# Notebook: a two-helix minibinder against a sigma-70 family factor

## The two chains and the site

Target, a sigma-70 family RNA polymerase sigma factor from the PVC group (possibly one domain of it): MDDDRHQQVLQLFVRHQTRIRGFIVSLMGDFTAAADVVQETFLVVQQKAAEFDVNSNFLAWAFQIARFQVMKAQANRSRAADRFSNAVLESLSASAPAEPFDNSRLAVLPHCLAKLAPQARRIINLFYQHEHKPQAIARILDWTPAAVSVALSRARRLLRDCIEQQTRGQMS

Starting binder, a minibinder of 68 residues: MSEEEKEKLLEELEKYFEKETFYLTLFLAVYSGGDEDELLSEEELEKGYEKIKKLKARFRKIYDEIVQ

A model of the two together, with the target as the first chain:
Amino acid sequence: MDDDRHQQVLQLFVRHQTRIRGFIVSLMGDFTAAADVVQETFLVVQQKAAEFDVNSNFLAWAFQIARFQVMKAQANRSRAADRFSNAVLESLSASAPAEPFDNSRLAVLPHCLAKLAPQARRIINLFYQHEHKPQAIARILDWTPAAVSVALSRARRLLRDCIEQQTRGQMS
Amino acid sequence: MSEEEKEKLLEELEKYFEKETFYLTLFLAVYSGGDEDELLSEEELEKGYEKIKKLKARFRKIYDEIVQ
Repeated sequence: MDDDRHQQVLQLFVRHQTRIRGFIVSLMGDFTAAADVVQETFLVVQQKAAEFDVNSNFLAWAFQIARFQVMKAQANRSRAADRFSNAVLESLSASAPAEPFDNSRLAVLPHCLAKLAPQARRIINLFYQHEHKPQAIARILDWTPAAVSVALSRARRLLRDCIEQQTRGQMS
Repeated sequence: MSEEEKEKLLEELEKYFEKETFYLTLFLAVYSGGDEDELLSEEELEKGYEKIKKLKARFRKIYDEIVQ
């Protein structure tokens, strides 16, 4: 019975691995740090497999485990700005886990964004996160609006190239 | 929950949903621009914009529940 339960949980984890990884990456915003948390989440899922009710929602259960591993990792890193309160994580876990993840490309985007040169990442953040127009960004950087537009276009191409490389399985 | 605790929770949730909206918006921009052959289809772009709308509606629902 317990060995059958562990095999069932392993199969479920493998089936949903991409969604679990995406959830962890979205909470942490740091693809490299998230990889360790994914591994720790897998180990805990296996350790707790006997507690899982196979007739219940596996993703909801696995996401609760992942949430605790994210909190643990963030506490160990001493980056309070990246931490979520238990109330935030509970609200997110209750309302998100059933929605299909787009694919591995969206999950890789935070990693690729972190790999951009600092100025390219700053321009992306000013335009897309803070919703500044190219003219405002140009004034902030002491650039022309045309130069900002070119830099945005180049940054988007670099992001796409990185995402495609990370998602092709790296056989070529 | 105190009003101060509610405000802190709402601020943290807002940051989360803003970050998710940011990533999805950037993703759509990366795959919808220029002369590239690998552009998203019109259907994929529409699904992405619907996901953004759903993220904003989900935040609003949670916001309203906490404020009550």

Sigma factors guide RNA polymerase to promoters. The complexes and the binding outcomes below are all computed from models of target and binder together; none is measured.

The site on the target combines helix surfaces with two loops, Ala81 to Ser85 and Ala96 to Phe101. It is largely greasy (Leu92, Leu109, Leu113, Ile124, Tyr128, Leu159), with a basic patch at Arg105, Arg156 and Arg160. The binder's helix 1 supplies most of the contacts. Leu9, Glu12 and Leu13 lie near target Val88, Phe22 and Leu26 sit in the greasy center, and Val30 and Tyr31 reach the basic patch. Helix 2 adds Arg58, beside target Leu92 and Ser95. This starting design is the first current lead.

## Helix 1 and the Arg58 contact

The first variant is Tyr16His/Tyr31Trp/Glu38Gln. By the model, it is far less likely to bind, and the current lead stays. Tyr16 touches target Phe84 and Leu92. Tyr31 lies against Arg105, Arg160 and Ile163 and hydrogen-bonds Glu164, while Glu38, in the loop between the helices, sits near that same like-charged Glu164. The model finds no reliable placement for the variant, so its new contacts can't be read and the fall can't be assigned to one mutation.

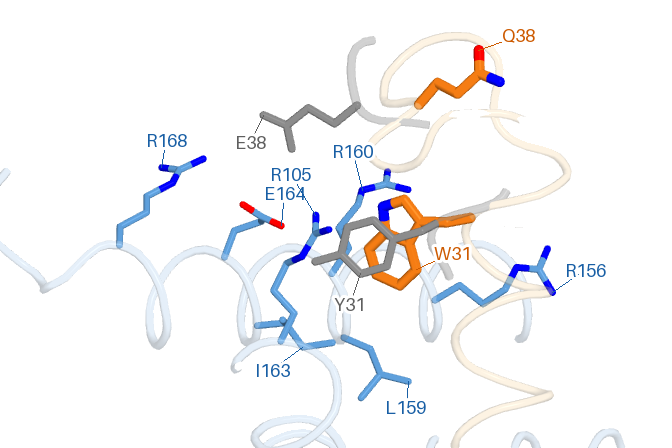
Tyr31Trp and Glu38Gln laid onto the earlier pose, old side chains gray, new ones orange, and target residues including Arg160 and Glu164 blue. Here and below, any dashes link polar atoms that lie close in one sampled model; the text counts only contacts that most of the models share.

The next variant is Leu9Gln/Arg58Gln. Predicted affinity is essentially unchanged, so neither mutation is carried forward. Leu9 gives up Ala87 and Val88; Gln9 instead hydrogen-bonds Ser85 and the backbone of Arg83. Gln58 keeps the hydrogen bonds Arg58 made to Ser95 and to the backbone of Leu92. Polar contacts gained near the 81–85 loop probably offset the greasy ones lost.

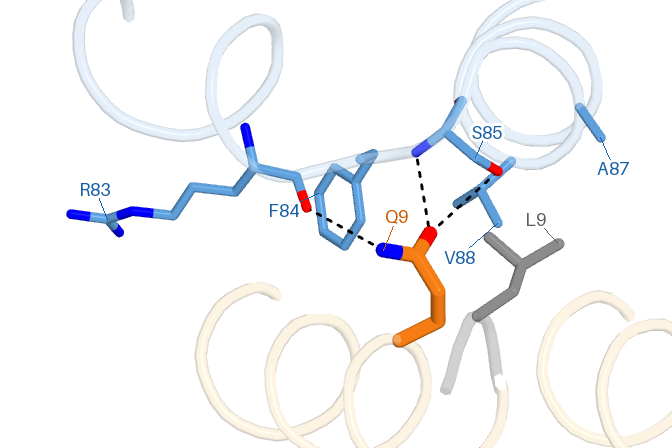
Leu9Gln with target residues Arg83, Phe84, Ser85, Ala87 and Val88.

Ala29Trp/Arg58Thr/Ile62Leu follows. Predicted affinity again hardly moves, and the current lead stays. Ala29, on helix 1, touches Tyr128; Trp29 reaches Phe127, Leu152 and Arg156. Thr58 loses the hydrogen bonds of Arg58 but touches Leu92, and Leu62 meets Val88 and Leu92, where Ile62 had only a slight contact with Ser95. The pose shifts as well. New greasy contact may be balancing the lost polar contact.

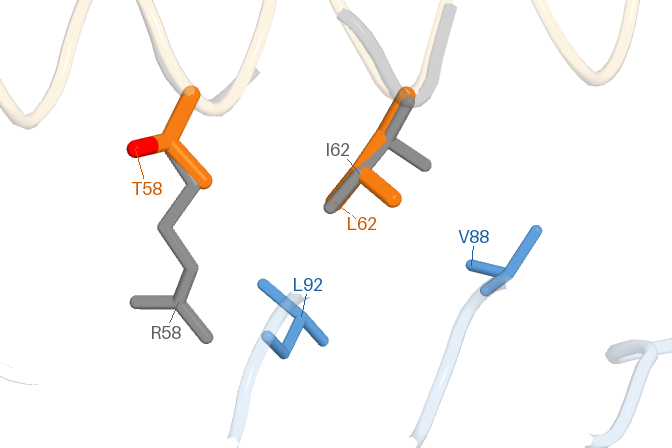
Arg58Thr and Ile62Leu, with the old binder laid onto the new pose, beside target Val88 and Leu92.

In Leu9Met/Tyr16Trp/Arg58Glu, all three positions face the Phe84 to Ser95 stretch. Predicted affinity is lower, and the current lead stays. Met9 has no lasting target contact, Trp16 keeps Leu92 but loses Phe84, and Glu58 loses both hydrogen bonds, leaving only faint contact with Ser91 and Ser95. The pose shifts, and Glu12 and Leu13 lose Val88. The likeliest reason is this broad loss of contact, which can't be pinned on one mutation.

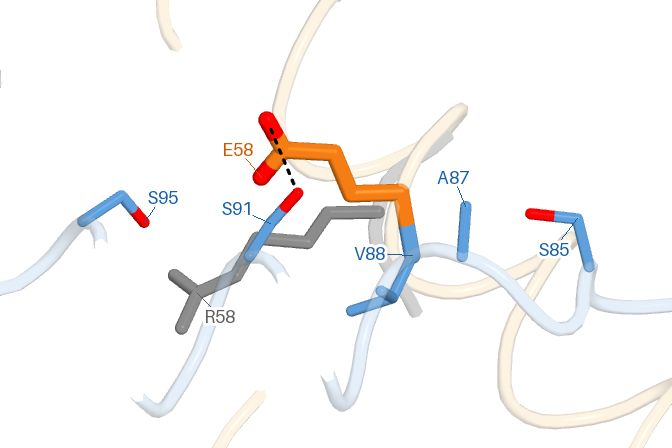
Arg58Glu, with the old binder laid onto the new pose, near target Val88, Ser91 and Ser95.

Glu12Leu/Leu24Ile changes two helix 1 positions. The model rates this variant less likely to bind, and the current lead stays. Glu12 hydrogen-bonds Ser85 and touches Val88; Leu12 makes only slight contact with Gln74, Ala75 and Ser78. Residue 24 grazes Leu106 before and after. Here the new leucine seems to give up a polar contact without finding a greasy partner.

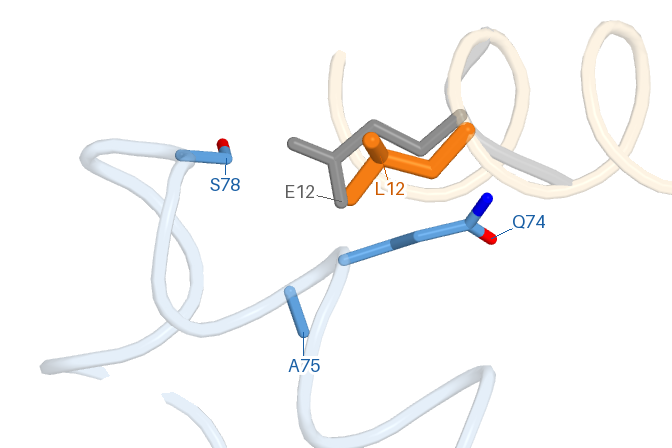
Glu12Leu, with the old binder laid onto the new pose, and target Gln74, Ala75 and Ser78.

## The 96–101 loop and the center of helix 1

Leu24Met/Lys51Tyr/Arg58Gln touches both helices. Predicted affinity is higher, and all three mutations enter the current lead. Met24 reaches Pro100 and Phe101, where Leu24 only grazed Leu106. On helix 2, Lys51 had slight contact with Glu99 and Pro100; Tyr51 lies along Pro97, Ala98, Glu99 and Pro100. Gln58 keeps the hydrogen bonds to Ser95 and the Leu92 backbone. A broad aromatic ring plausibly suits this proline-containing loop better than a lysine, though the three mutations are not separated.

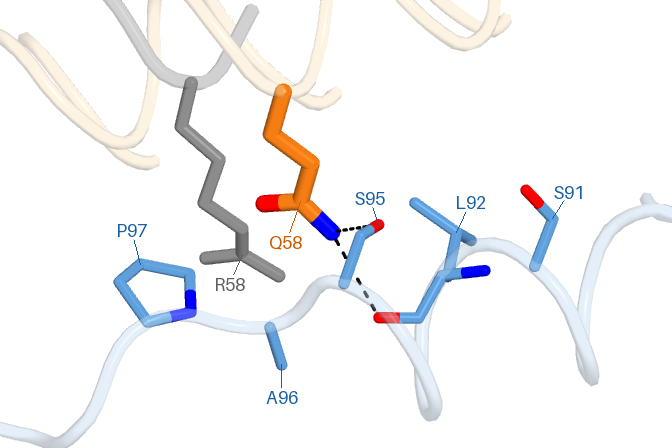
Arg58Gln with target residues Ser91, Leu92, Ser95, Ala96 and Pro97.

On this new lead, the next variant is Leu9Tyr/Phe22Val. Predicted affinity is lower, and the current lead stays. Tyr9 keeps the contacts Leu9 now makes with Phe84 and Val88. Phe22 sits among Leu113, Ile124, Tyr128 and Gln129; the smaller Val22 keeps only Tyr128 and Gln129. Polar links to Arg105 and Arg160 from the far end of helix 1 and the loop also disappear. The lost greasy contact at position 22 is a likely contributor.

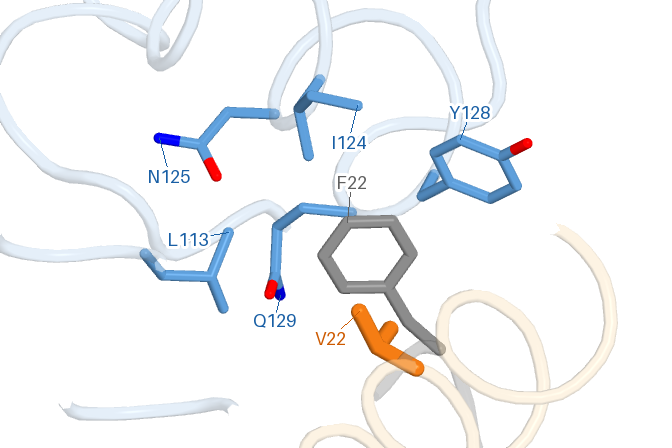
Phe22Val with target residues Leu113, Ile124, Asn125, Tyr128 and Gln129.

Leu28Tyr/Leu39Gly pairs a helix 1 residue with one in the binder's loop. Predicted affinity is far lower, and the current lead stays. Leu28 touches Phe101 and Leu39 touches Arg160; Tyr28 and Gly39 keep only traces of those contacts. Val30's backbone hydrogen bond to Arg160 is also lost. These changes look modest beside so large a drop, and the contacts don't fully explain it.

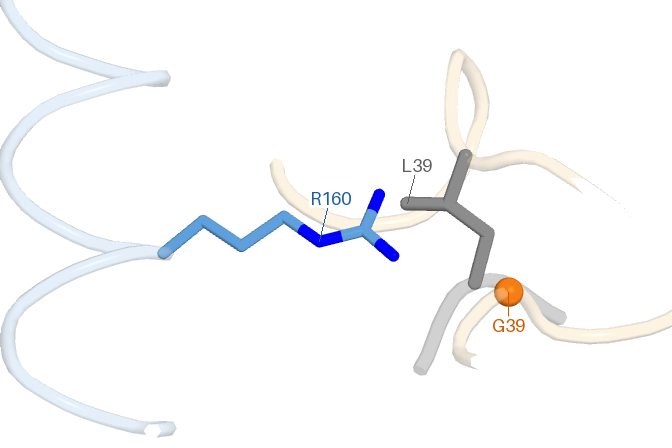
Leu39Gly beside target Arg160.

## Val30 and the basic patch

Val30Asp/Lys47Val/Tyr51Leu comes next. By the model, binding is far less likely, and the current lead stays. Val30 lies against Arg156, Leu159 and Arg160, Lys47 against Pro100, and Tyr51 along the 97–100 stretch. No trustworthy pose emerges, so the replacements can't be followed. One possible reason is that aspartate puts a charge where valine met Leu159, but the other two mutations may share the blame.

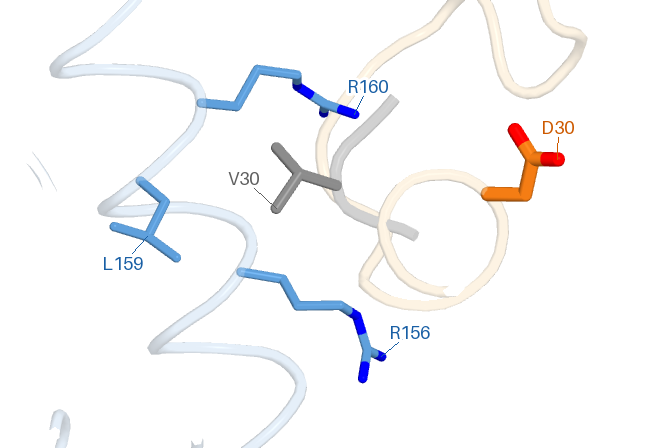
Val30Asp laid onto the earlier pose, with target Arg156, Leu159 and Arg160.

Val30Gln/Glu44Phe/Ile62Leu returns to the same helix 1 position. Predicted affinity is far lower, and the current lead stays. Glu44 touches Phe101 from helix 2, and Ile62 now touches Ser91 and Leu92. Again the model can't place the variant reliably. Glutamine, like aspartate, is polar where valine is greasy, which may matter, but this variant doesn't isolate it.

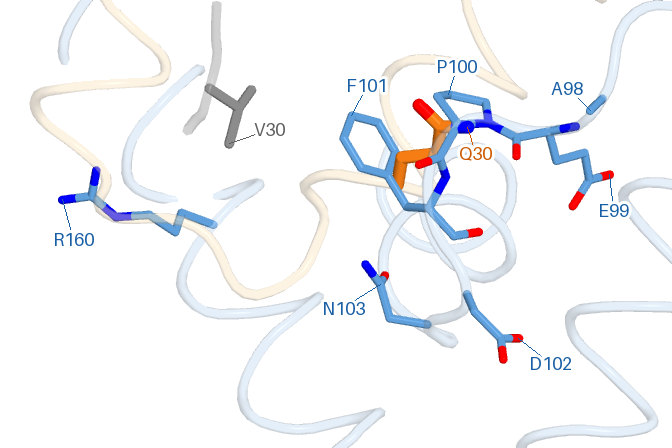
Val30Gln laid onto the earlier pose, with target residues including Pro100, Phe101 and Arg160.

## From the start of helix 1 to Leu55

Glu12Asn/Lys54Arg/Leu55Lys spans both helices. Predicted affinity is far lower, and the current lead stays. Glu12 touches Phe84 in this lead; Asn12 hydrogen-bonds the backbone of Ala81 instead. Lys54 and Leu55 both rest on Pro97, and neither Arg54 nor Lys55 keeps a stable contact. Replacing greasy Leu55 with a charged residue probably weakens the hold on Pro97, though the mutations can't be separated.

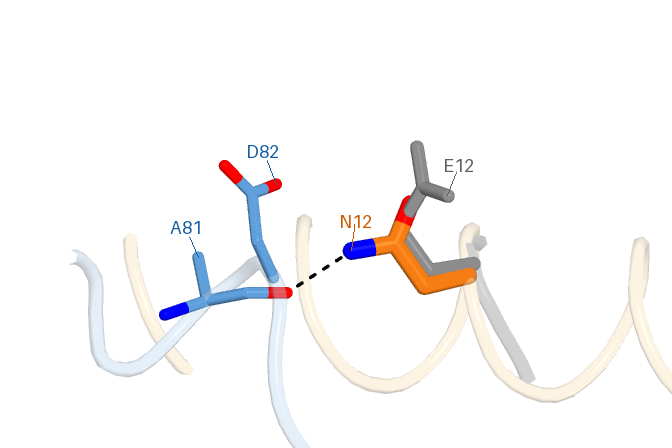
Glu12Asn, with the old binder laid onto the new pose, and target Ala81 and Asp82.

Tyr31Leu/Glu44Met is next. The model makes this variant far less likely to bind, and the current lead stays. Tyr31 touches Arg105, Arg160, Ile163 and Glu164 and hydrogen-bonds Glu164; Leu31 keeps only Arg105. Met44 still touches Phe101, as Glu44 did. The pose shifts. Losing the aromatic ring at position 31 is a plausible main cause.

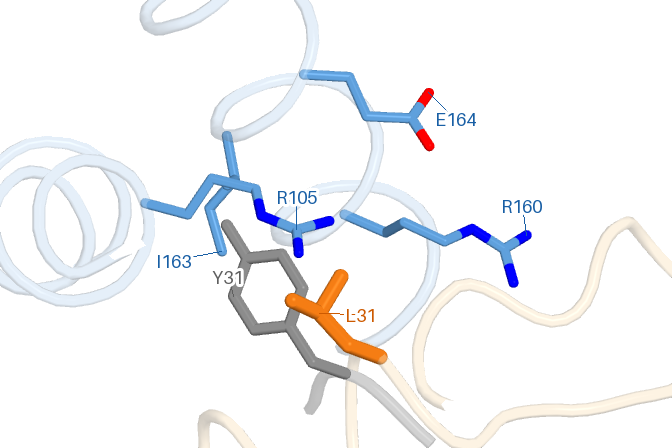
Tyr31Leu with target residues Arg105, Arg160, Ile163 and Glu164.

Tyr16His/Glu44Arg/Lys54Leu brings histidine back to position 16. Predicted affinity is lower, and the current lead stays. Tyr16 touches Phe84 and Leu92, whereas His16 only brushes Met71. Arg44 keeps Phe101 and Leu54 keeps Pro97, but the pose shifts and polar links to Arg105 and Arg160 are lost. The smaller, more polar histidine probably fills this greasy spot less well.

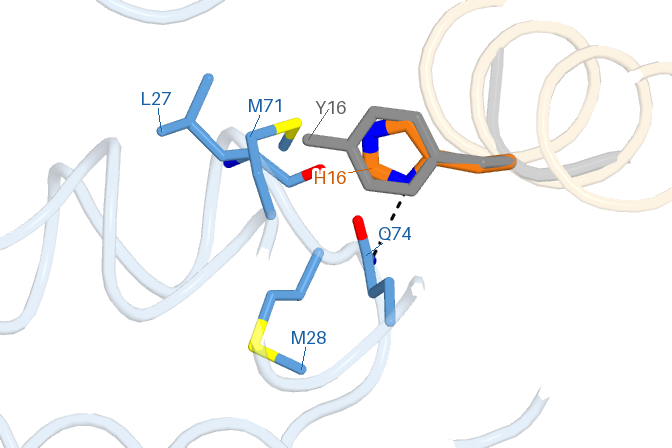
Tyr16His, with the old binder laid onto the new pose, near target Leu27, Met28, Met71 and Gln74.

## The 81–85 loop

Leu9Gln/Glu12Leu combines two mutations already seen apart. Predicted affinity is higher, and both join the current lead. Gln9 hydrogen-bonds the backbone of Arg83 and Ser85 and still touches Phe84. Leu12 now meets Asp82, Arg83 and Phe84, where Glu12 touched only Phe84. On helix 2, Ile66 gains Val88. The likely reason is that polar and greasy side chains now share the loop; earlier, Leu12 beside Leu9 found little to touch.

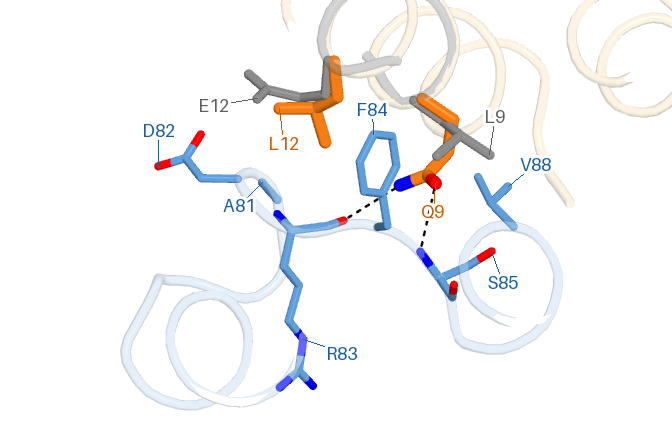
Leu9Gln and Glu12Leu, with the old binder laid onto the new pose, against target residues from Ala81 to Ser85 and Val88.

## The rim of helix 1 and the binder's loop

Glu20Lys/Tyr23Glu/Tyr31Phe works along helix 1. Predicted affinity is about the same, so the current lead stays. Glu20 forms a salt bridge with Arg67; Lys20 touches Ser26 instead. Glu23 has only slight contact where Tyr23 met Pro110. Phe31 loses the hydrogen bond to Glu164 but keeps Arg105, Arg160 and Ile163. The retained aromatic ring may be what keeps position 31 working.

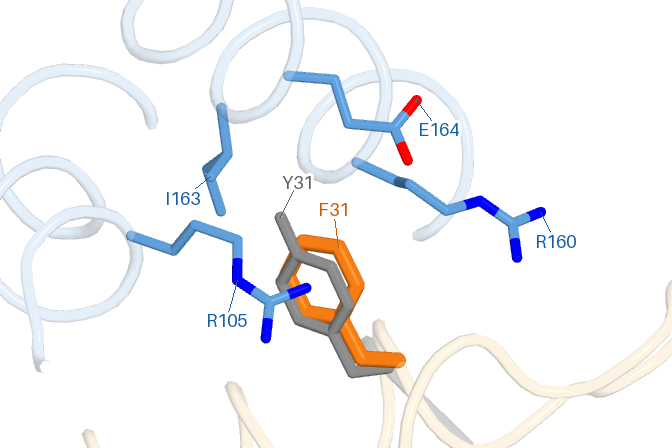
Tyr31Phe with target residues Arg105, Arg160, Ile163 and Glu164.

Leu39Asp/Lys47Glu alters charge in the loop and on helix 2. Predicted affinity barely changes, and the current lead stays. Asp39 forms a salt bridge with Arg160, which Leu39 only grazed. Glu47 loosens the contact Lys47 made with Pro100. The gain and the loss may cancel.

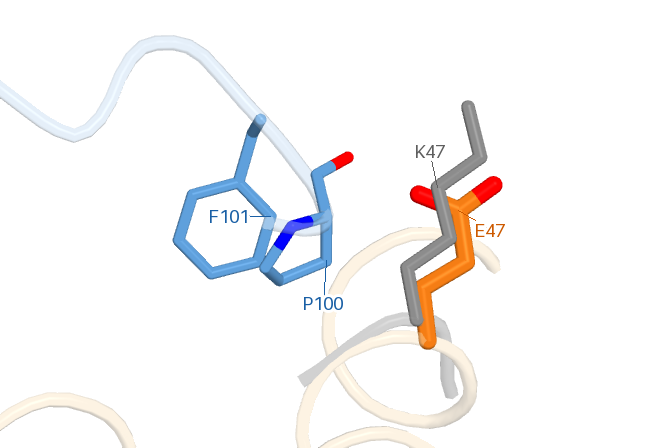
Lys47Glu with target Pro100 and Phe101.

Glu18Ser/Lys19Arg sits at the edge of the interface. The model sees no real difference, and the current lead stays. Glu18 had slight contact with Gln129, Ser18 has none that lasts, and residue 19 has none before or after. Positions with so little contact plausibly have little to lose.

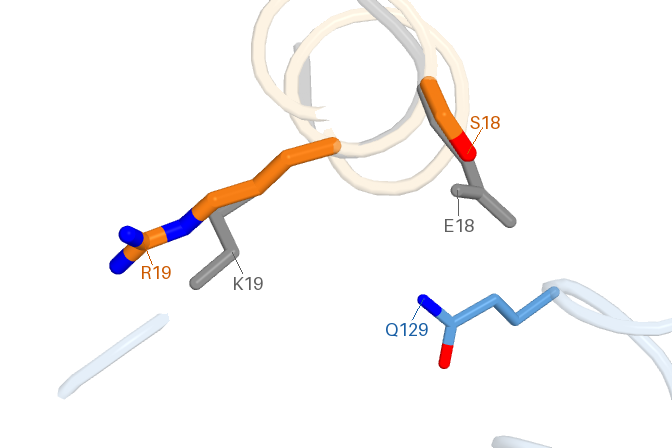
Glu18Ser and Lys19Arg near target Gln129.

## The best design

The best design is therefore the lead carrying Leu9Gln, Glu12Leu, Leu24Met, Lys51Tyr and Arg58Gln. Its predicted affinity is far higher than the starting design's, and its modeled interface is confident.

Best binder: MSEEEKEKQLELLEKYFEKETFYMTLFLAVYSGGDEDELLSEEELEKGYEYIKKLKAQFRKIYDEIVQ

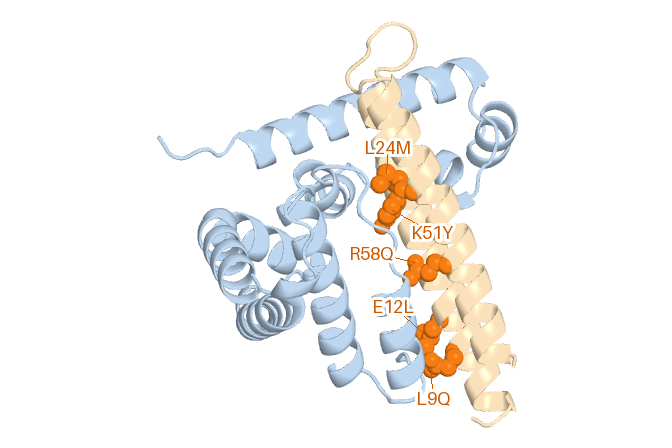
The whole complex, target pale blue and binder pale orange, with the side chains that differ from the start as orange spheres.

## What this target wants from a binder

The predictions favor a greasy helix 1 center. Phe22 and Leu26 fill the pocket around Leu113, Ile124 and Tyr128, and trimming Phe22 to valine accompanies a drop. Position 16 seems to prefer tyrosine, since histidine and tryptophan appear only in weaker variants.

At the basic patch, the models favor valine at position 30 and an aromatic ring at 31. Aspartate and glutamine at 30 both come with large drops. At 31, phenylalanine is tolerated, while leucine and tryptophan fall far; ring size may matter too. All of these came with other mutations.

Against the 81–85 loop, the favored pair is glutamine at 9 with leucine at 12. Neither helped in the variants that lacked the other.

For the 96–101 loop, tyrosine at 51 and methionine at 24 arrive together with a gain, and Leu55 gives greasy contact with Pro97. At 58, glutamine keeps the hydrogen bonds near Ser95 and threonine is tolerated, but glutamate appears in a weaker variant.

The predictions advise against polar or charged side chains at 30 and lost bulk at 22. The rim is more forgiving: changes at 18, 19, 20 and 23 cost little in the models.